Edits to an antibody Fv against a DUF5655 domain-containing protein

The starting design is an antibody Fv: VH: EVQLQQSGAELVRPGALVKLSCKASGFTSDIGAVHWVKQRPEQGLEWIGWIYLEDGETIYDPRFRGKASITADTSSNTAYLQLSSLTSEDAAVYYCATDGEDGYIAFLYWGQGTTLTVSA VL: DIQMTQSPSSLFASLGGKVTITCKASQDVGKWLAWFQHKPGKGPRLLIHYASTLQPGIPSRFSGSGSGRDYSFSISNLEPEDIATYYCLQDYILFTFGGGTKLEIK

Its target is a DUF5655 domain-containing protein from Enterobacterales, possibly a single domain of it: MNEKNLQLLEGAIPAFLKRFSLGVRSYKDDKSFKLHFLVITKLEGSIVHFDYEYTGQCTLWPGHGKHSGKVDFAGTHGPDDLLNKIDAVITQSVEESYNYVR

Predicted complex (target, then binder):
């Protein structure tokens, strides 16, 4: 990942945050999740490390936390493709937290 | 530059209700969270809760549920802290604070504090 | 709830000396640990974010370290303006301040 591609990725983050926060990740209880920030913290070869913060309406407190994740950008086609991989990682983490807290 | 201006000192009676304000200015984008923090004399800082100004979403520390109510007016970038059924334990300096504009750095900006005195 | 145990509660130190303050978290908070300076009559001031990242404009004689559950904060070459109360904060899950450390300088 070079400096120009990192700048393009970081420039796409505000729109990504809105898209993620507007998405309804719920079923009959109409739960929702908001992503407050996403920050790229480290590049290791093709691995992008990031930190994020979310809140959600879930059954147990706290529905808030800060987390770290990583994705491999090998084979991605621009910042949107990479952000879709990041969305999948974050969505998996949120779903695991929801299922864990029963 | 980012500034948080808090309302002036309050002197109230036990059992009364008070509403403190915190006006944010100098942000170049929408303000994220506004926090409220309590500091009693000779005691530490206690996080009360936060509100996101855009949608009014609140989260409270469990110790302040039923005591504190946080609201906001997004048109004026103002957050409010309402305290009910006041006792001597509520006498403190109350601070508001916000995160950095990207949200990554918590409690980057602070108000000057509002002193609340509760007298019999 | 994440508890933060800050030590010591107070200290006396000499000008030009060095002090170290510690915070221990009840669970792993990673690098989500900040340090604040608080002087009477003013709002607290953020010194260090992310356990060790010094805020712009803060002198390099302030430092922080640690991860997991154990964190340290140090001030070297103490100056009179360092008289204050210092607090750690975990910002991993919600927000918890340590009990504070009152620093006196003689």
């Amino acid at each position: 990942m070079n400096e120009k591609n990192l700048q393009l990725l970081e420039g796409a983050i505000p729109a990504f945050l809105k898209r993620f926060s507007l998405g309804v990740r719920s079923y009959k209880d109409d739960k929702s999740f908001k992503l407050h920030f996403l920050v790229i913290t480290k590049l290791e070869g093709s691995i992008v490390h990031f930190d994020y913060e979310y809140t959600g309406q879930c059954t147990l407190w706290p529905g808030h936390g800060k987390h770290s994740g990583k994705v491999d950008f090998a084979g991605t086609h621009g910042p949107d493709d990479l952000l879709n991989k990041i969305d999948a990682v974050i969505t998996q983490s949120v779903e695991e937290s929801y299922n864990y807290v029963r | 530059e980012v500034q948080l201006q808090q309302s002036g000192a309050e002197l109230v009676r036990p059992g009364a209700l008070v509403k403190l304000s915190c006006k944010a200015s100098g942000f170049t984008s929408d303000i994220g969270a506004v926090h409220w923090v309590k500091q009693r004399p000779e005691q530490g800082l206690e996080w009360i809760g936060w509100i996101y100004l855009e949608d009014g979403e609140t989260i409270y520390d469990p110790r302040f549920r039923g005591k504190a109510s946080i609201t906001a007016d997004t048109s004026s970038n103002t957050a409010y802290l309402q305290l009910s059924s006041l006792t001597s334990e509520d006498a403190a300096v109350y601070y508001c604070a916000t995160d950095g504009e990207d949200g990554y750095i918590a409690f980057l900006y602070w108000g000057q504090g509002t002193t609340l005195t509760v007298s019999a | 709830d994440i508890q933060m145990t800050q030590s010591p509660s107070s200290l006396f130190a000499s000008l030009g000396g060095k002090v170290t303050i510690t915070c221990k978290a009840s669970q792993d908070v990673g690098k989500w640990l900040a340090w604040f300076q608080h002087k009477p009559g003013k709002g607290p001031r953020l010194l260090i974010h992310y356990a060790s990242t010094l805020q712009p404009g803060i002198p390099s004689r302030f430092s922080g370290s640690g991860s997991g559950r154990d964190y340290s904060f140090s001030i070297s070459n103490l100056e009179p303006e360092d008289i204050a109360t210092y607090y750690c904060l975990q910002d991993y899950i919600l927000f918890t301040f340590g009990g504070g450390t009152k620093l006196e300088i003689k």

All structures and binding outcomes here are computed, not measured. Numbering is sequential along each chain. H: and L: mark the binder's heavy and light chains, and unprefixed residues belong to the target.

The Fv sits across the target's strands and an adjoining loop. In CDR-H2, H:W50, H:Y52 and H:I59 cover H36, T55 and H64, while H:D55 and H:E57 pair with K34. H:Y104 in CDR-H3 lies on F37, V39 and D51. L:W32 in CDR-L1 rests against D51 and K66, and CDR-L3 follows the stretch from W61 to K66. This design is the first lead.

1. H:Y104→Q with L:W32→F probably impairs binding. In the current lead, the tyrosine covers F37 and V39 and hydrogen-bonds to D51, while the tryptophan lies against D51 and K66. The mutant cannot be placed reliably, so its contacts are unknown. Both edits reduce aromatic surface, which may explain the loss.

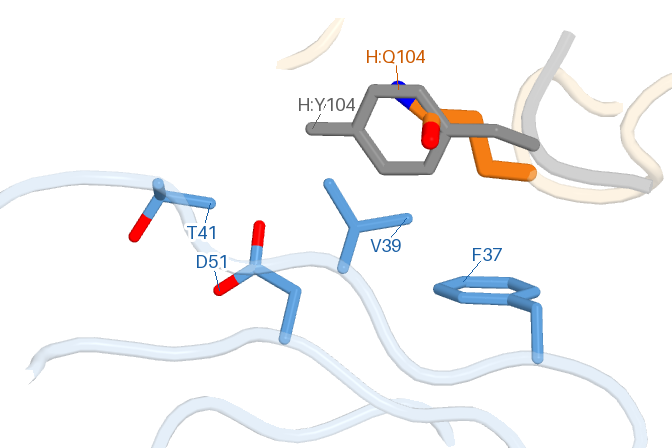
H:Y104→Q beside target F37, V39, T41 and D51, with the old side chain gray, the new one orange and target residues blue. Throughout, dashed lines are the polar contacts of just the one model drawn; some don't hold up in repeat predictions, and the text doesn't count them.

2. With L:W32→E and L:F95→Q, the predicted grip on the target loosens sharply. The edits remove the rings that meet D51, K66 and H64, and no dependable pose emerges. A glutamate near D51 could add charge repulsion to the lost packing.

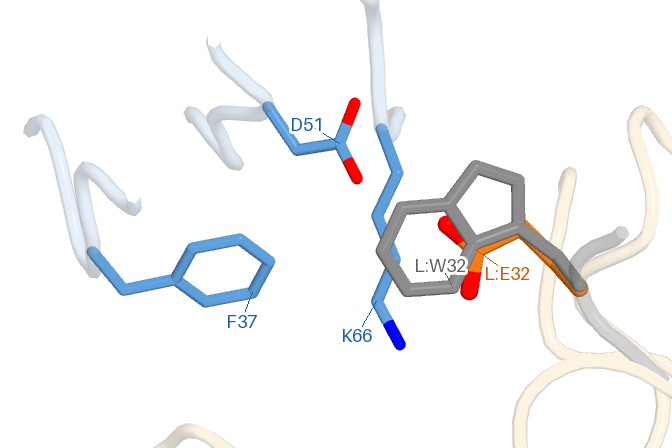
L:W32→E, overlaid on the lead's pose, near target F37, D51 and K66.

3. Benchmarked against the current lead, the L:Y50→K, L:L94→D mutant ranks about equally for predicted binding. Position L:50 in CDR-L2, previously without a steady contact, gains a salt bridge to D51, and L:W32 picks up H67. L:D94 keeps P62 and backbone hydrogen bonding to H64 but gives up the leucine's packing against W61 and H64. Gains and losses may cancel, and neither edit is kept.

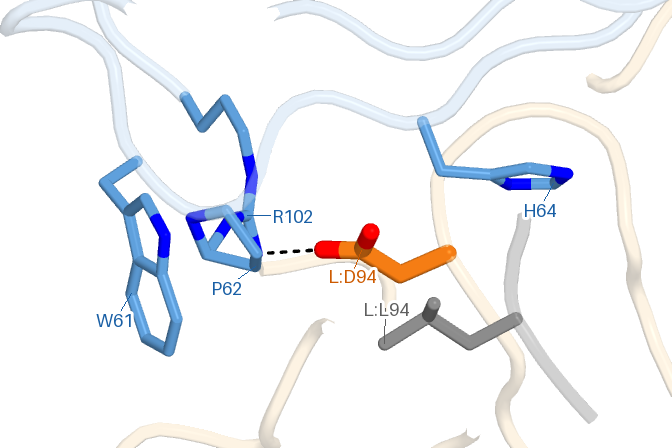
L:L94→D among target W61, P62, H64 and R102.

4. H:I59→Y with H:Y104→L probably impairs binding severely. The isoleucine ordinarily rests on T55, where a tyrosine may be too bulky. Leucine at H:104 stays hydrophobic but cannot reproduce the tyrosine's hydrogen bond to D51. Without a trustworthy pose, both explanations remain guesses.

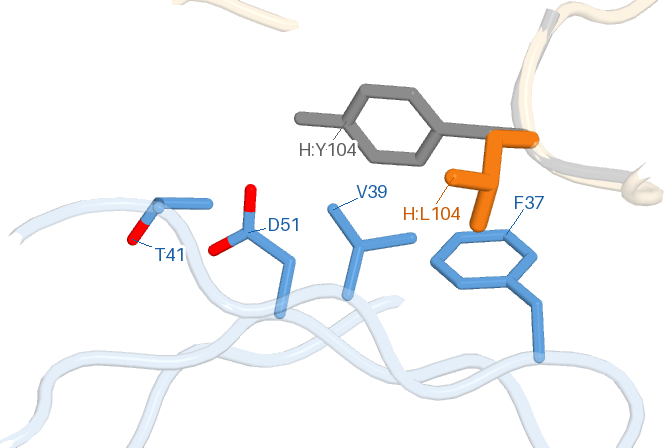
H:Y104→L, overlaid on the lead's pose, near target F37, V39, T41 and D51.

5. The modelled grip of the H:Y52→F, L:I93→E mutant loosens greatly. In the current lead, H:Y52 leans on H36 and L:I93 on P62, but the mutant has no settled placement. A charged glutamate seems a poor partner for proline's nonpolar ring, although the missing tyrosine hydroxyl could also matter.

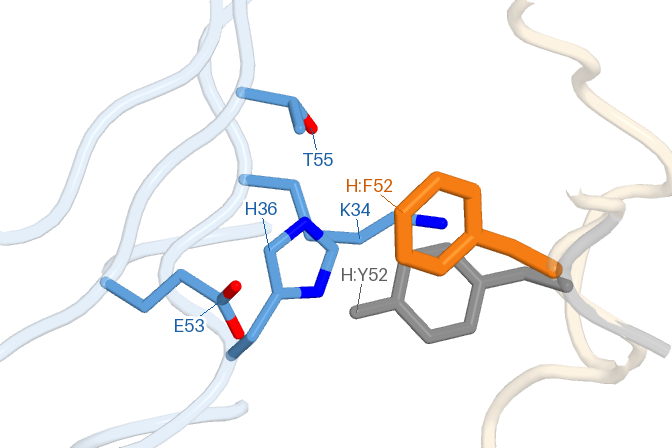
H:Y52→F, overlaid on the lead's pose, near target K34, H36, E53 and T55.

6. Compared with the current lead, H:Y104→R with L:D91→N ranks far lower for predicted binding. Arginine might in principle pair with D51, but it also brings charge toward the nonpolar F37 and V39. Asparagine removes the charge behind L:D91's salt bridge to K66. The new pose is too uncertain to show which costs more.

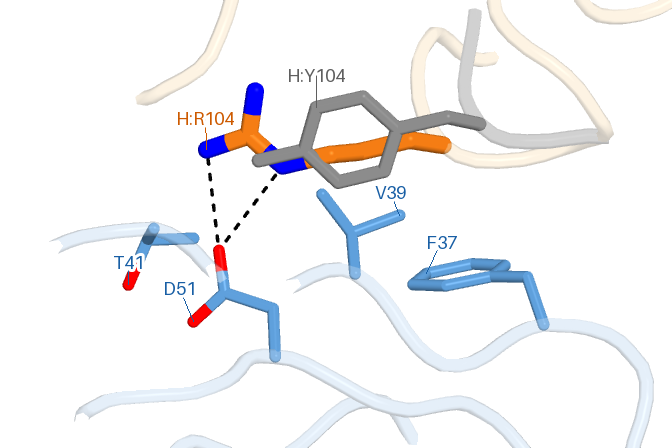
H:Y104→R beside target F37, V39, T41 and D51.

7. H:D55→A with H:E57→T probably weakens binding greatly. Both acids pair with K34 in the current lead, and H:E57 also hydrogen-bonds to T55. The mutant finds no convincing position, plausibly because this corner of CDR-H2 no longer complements the lysine's charge.

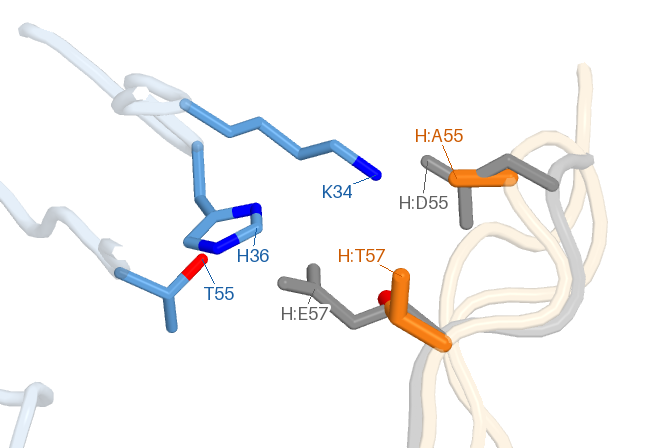
H:D55→A and H:E57→T, overlaid on the lead's pose, near target K34, H36 and T55.

8. With H:D99→N and L:Y92→R, the predicted grip tightens. Position H:99 in CDR-H3 makes no steady target contact before or after. L:R92 keeps the backbone-to-backbone hydrogen bond with K66 and loses the tyrosine's packing there. These contacts do not explain the gain, and neither edit can be credited alone. Both carry forward in the new lead.

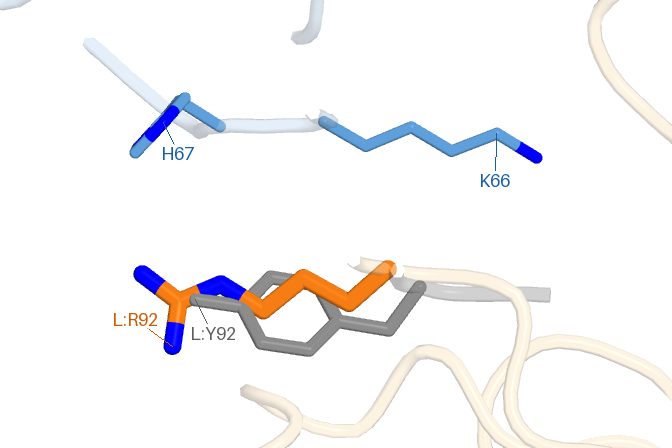
L:Y92→R beside target K66 and H67.

9. Against the current lead, the H:W50→F, L:F95→D mutant ranks far lower for computed binding. The lead's tryptophan now spans H36, E53, T55 and H64, whereas phenylalanine reaches only T55 and H64. L:D95 merely grazes H64, where L:F95 packs, and neighbouring L:L94 loses both its packing and its backbone hydrogen bond to that histidine. The enclosure around H64 appears to open.

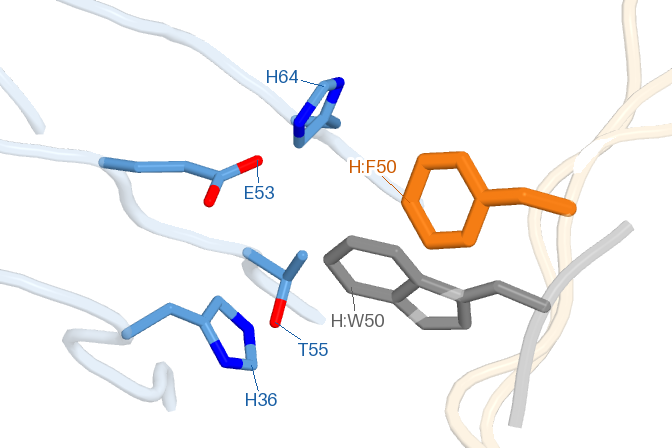
H:W50→F facing target H36, E53, T55 and H64.

10. H:W50→Y with L:D91→E probably impairs binding severely. Tyrosine packs against and hydrogen-bonds to H36 but abandons E53, T55 and H64. The longer acid at L:91 keeps the K66 salt bridge and lies against that lysine, but the backbone hydrogen bond disappears. Both edits preserve chemical class, which suggests that size and reach matter here.

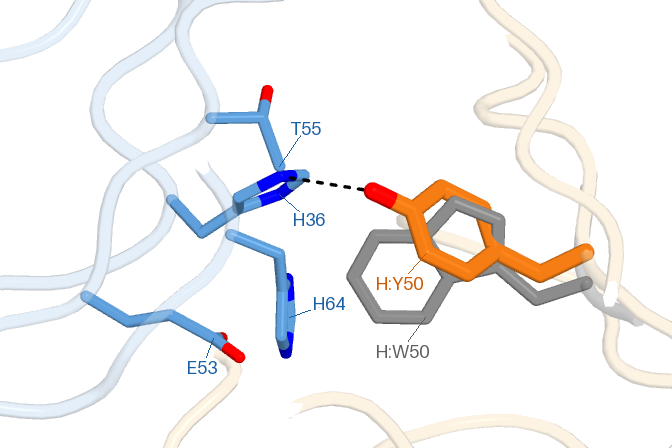
H:W50→Y facing target H36, E53, T55 and H64.

11. The modelled grip of the H:D102→N, L:Y50→L mutant tightens. Position H:102 in CDR-H3 only brushes F37 and V39, and as asparagine also H36. The leucine loses the tyrosine's faint touch on S68. Elsewhere, L:K31 in CDR-L1 gains a salt bridge to D51, so the benefit may be indirect, through more room or less negative charge nearby. Both edits join the current lead.

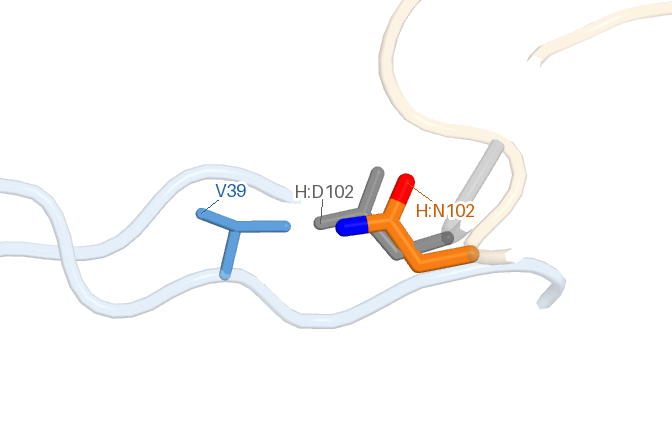
H:D102→N beside target V39.

12. Benchmarked against the current lead, H:F107→M with L:F95→L ranks about equally for predicted binding. Neither residue at H:107 in CDR-H3 holds a steady target contact, and leucine at L:95 loses the packing on H64. That ring contact seems dispensable, at least in this pairing. The edits are not kept.

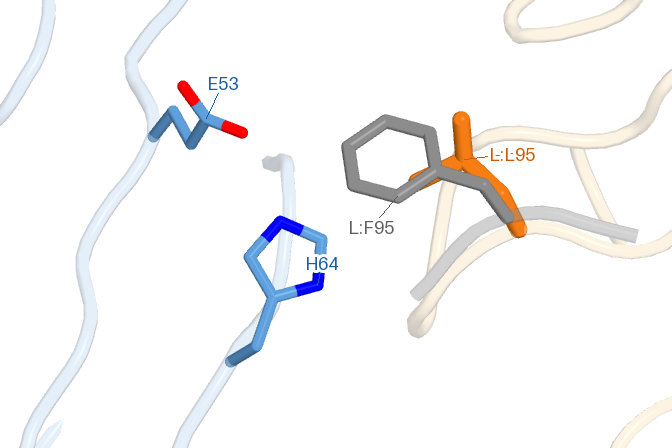
L:F95→L near target E53 and H64.

13. H:G103→A with L:L94→E probably weakens binding greatly. In CDR-H3, alanine presses on F37, where glycine only skims F37 and E53. The glutamate keeps the backbone hydrogen bond to H64 but packs against W61 instead of the histidine. Since mutant 3 tolerates an acid at L:94 and the loss of that packing, those features alone are an incomplete explanation. Glutamate's length or the loss of glycine's flexibility may contribute.

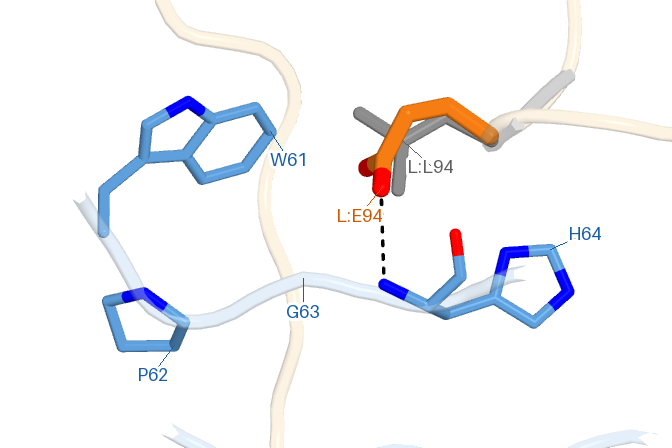
L:L94→E along target W61, P62, G63 and H64.

14. With L:L50→Y and L:F95→L, the predicted grip loosens. The restored tyrosine grazes D51 and S68, and the salt bridge from L:K31 to D51 vanishes. L:L95 again loses H64, while L:D91 regains a backbone hydrogen bond to K66. Because mutant 12 tolerates L:F95→L, suspicion falls on the tyrosine obstructing L:K31, though that edit is not tested alone.

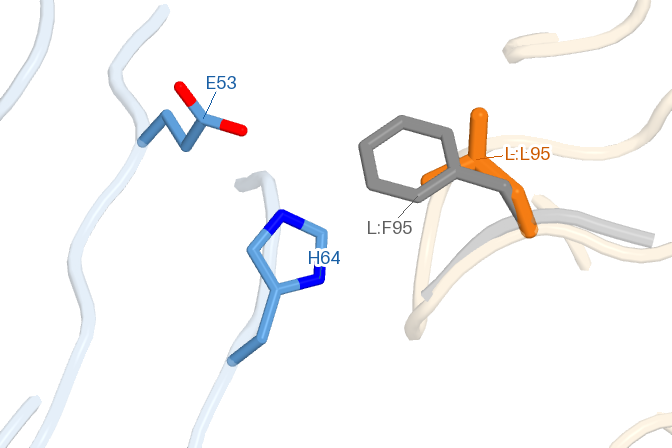
L:F95→L with target E53 and H64.

15. Set against the current lead, the H:E57→L, L:I93→N mutant ranks about level for computed binding. Leucine trades the glutamate's hydrogen bonds, now to H36 and T55, for packing on K34 and T55. Asparagine trades packing on P62 for a hydrogen bond to the H64 backbone. H:Y52 gains a hydrogen bond to H36, and L:D91 a backbone one to K66. The exchanges seem to balance, and the lead stays.

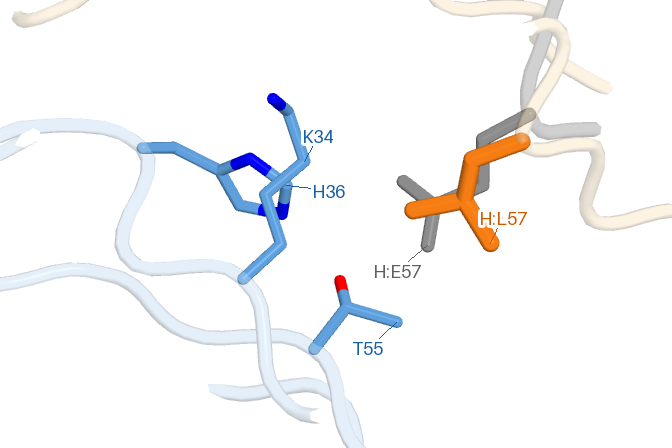
H:E57→L beside target K34, H36 and T55.

16. H:Y52→R with L:R92→G probably impairs binding severely. The edits replace the ring on H36 and the residue whose backbone bonds to K66, and the mutant cannot be placed with confidence. Arginine may be repelled by nearby K34, while glycine could leave CDR-L3 too flexible to hold its backbone pairing.

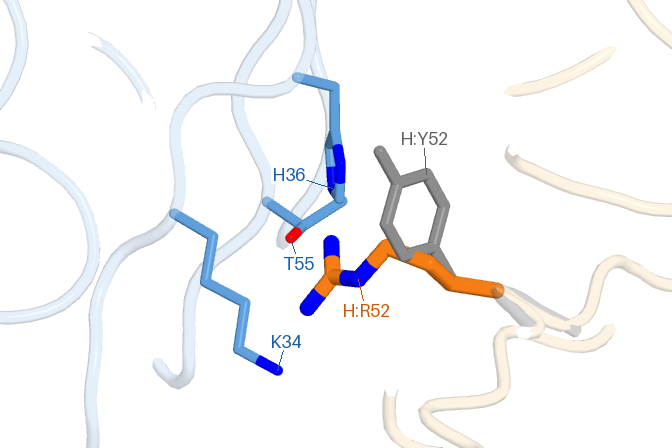
H:Y52→R, overlaid on the lead's pose, near target K34, H36, E53 and T55.

The best design overall is mutant 11, carrying H:D99→N, H:D102→N, L:Y50→L and L:Y92→R. Its predicted binding is far better than that of the start, and its interface is modelled with moderate confidence.

Final sequence: VH: EVQLQQSGAELVRPGALVKLSCKASGFTSDIGAVHWVKQRPEQGLEWIGWIYLEDGETIYDPRFRGKASITADTSSNTAYLQLSSLTSEDAAVYYCATNGENGYIAFLYWGQGTTLTVSA VL: DIQMTQSPSSLFASLGGKVTITCKASQDVGKWLAWFQHKPGKGPRLLIHLASTLQPGIPSRFSGSGSGRDYSFSISNLEPEDIATYYCLQDRILFTFGGGTKLEIK

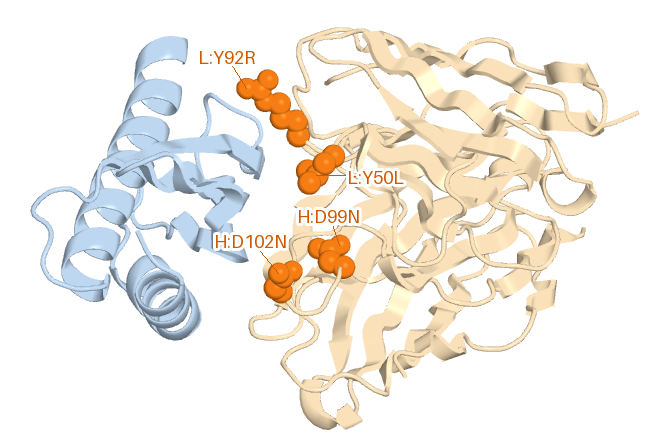
The final complex, with the target pale blue, the binder pale orange and side chains that differ from the start as orange spheres.

Against this target, the predictions favor broad aromatic side chains on the strands: H:W50 across H36, E53, T55 and H64, H:Y52 on H36, H:Y104 on F37, V39 and D51, and L:W32 on F37, D51 and K66. They also favor matched charges, with H:D55 facing K34, the short acid L:D91 facing K66, and L:K31 free to reach D51. CDR-L3 supplies backbone hydrogen bonds from L:92 to K66 and from L:94 to H64.

The predicted gains come from edits with little side-chain contact, which together remove acids from CDR-H3 and put leucine at L:50 and arginine at L:92. There is some latitude for leucine at H:57 or L:95 and for asparagine at L:93. Because every mutant carries paired edits, each single-position preference remains an inference. With that caveat, the predictions argue against replacing H:W50, H:Y52, H:Y104 or L:W32, even with similar rings, against stripping both acids near K34, and against putting glutamate at L:93 or L:94 or a polar side chain at L:95.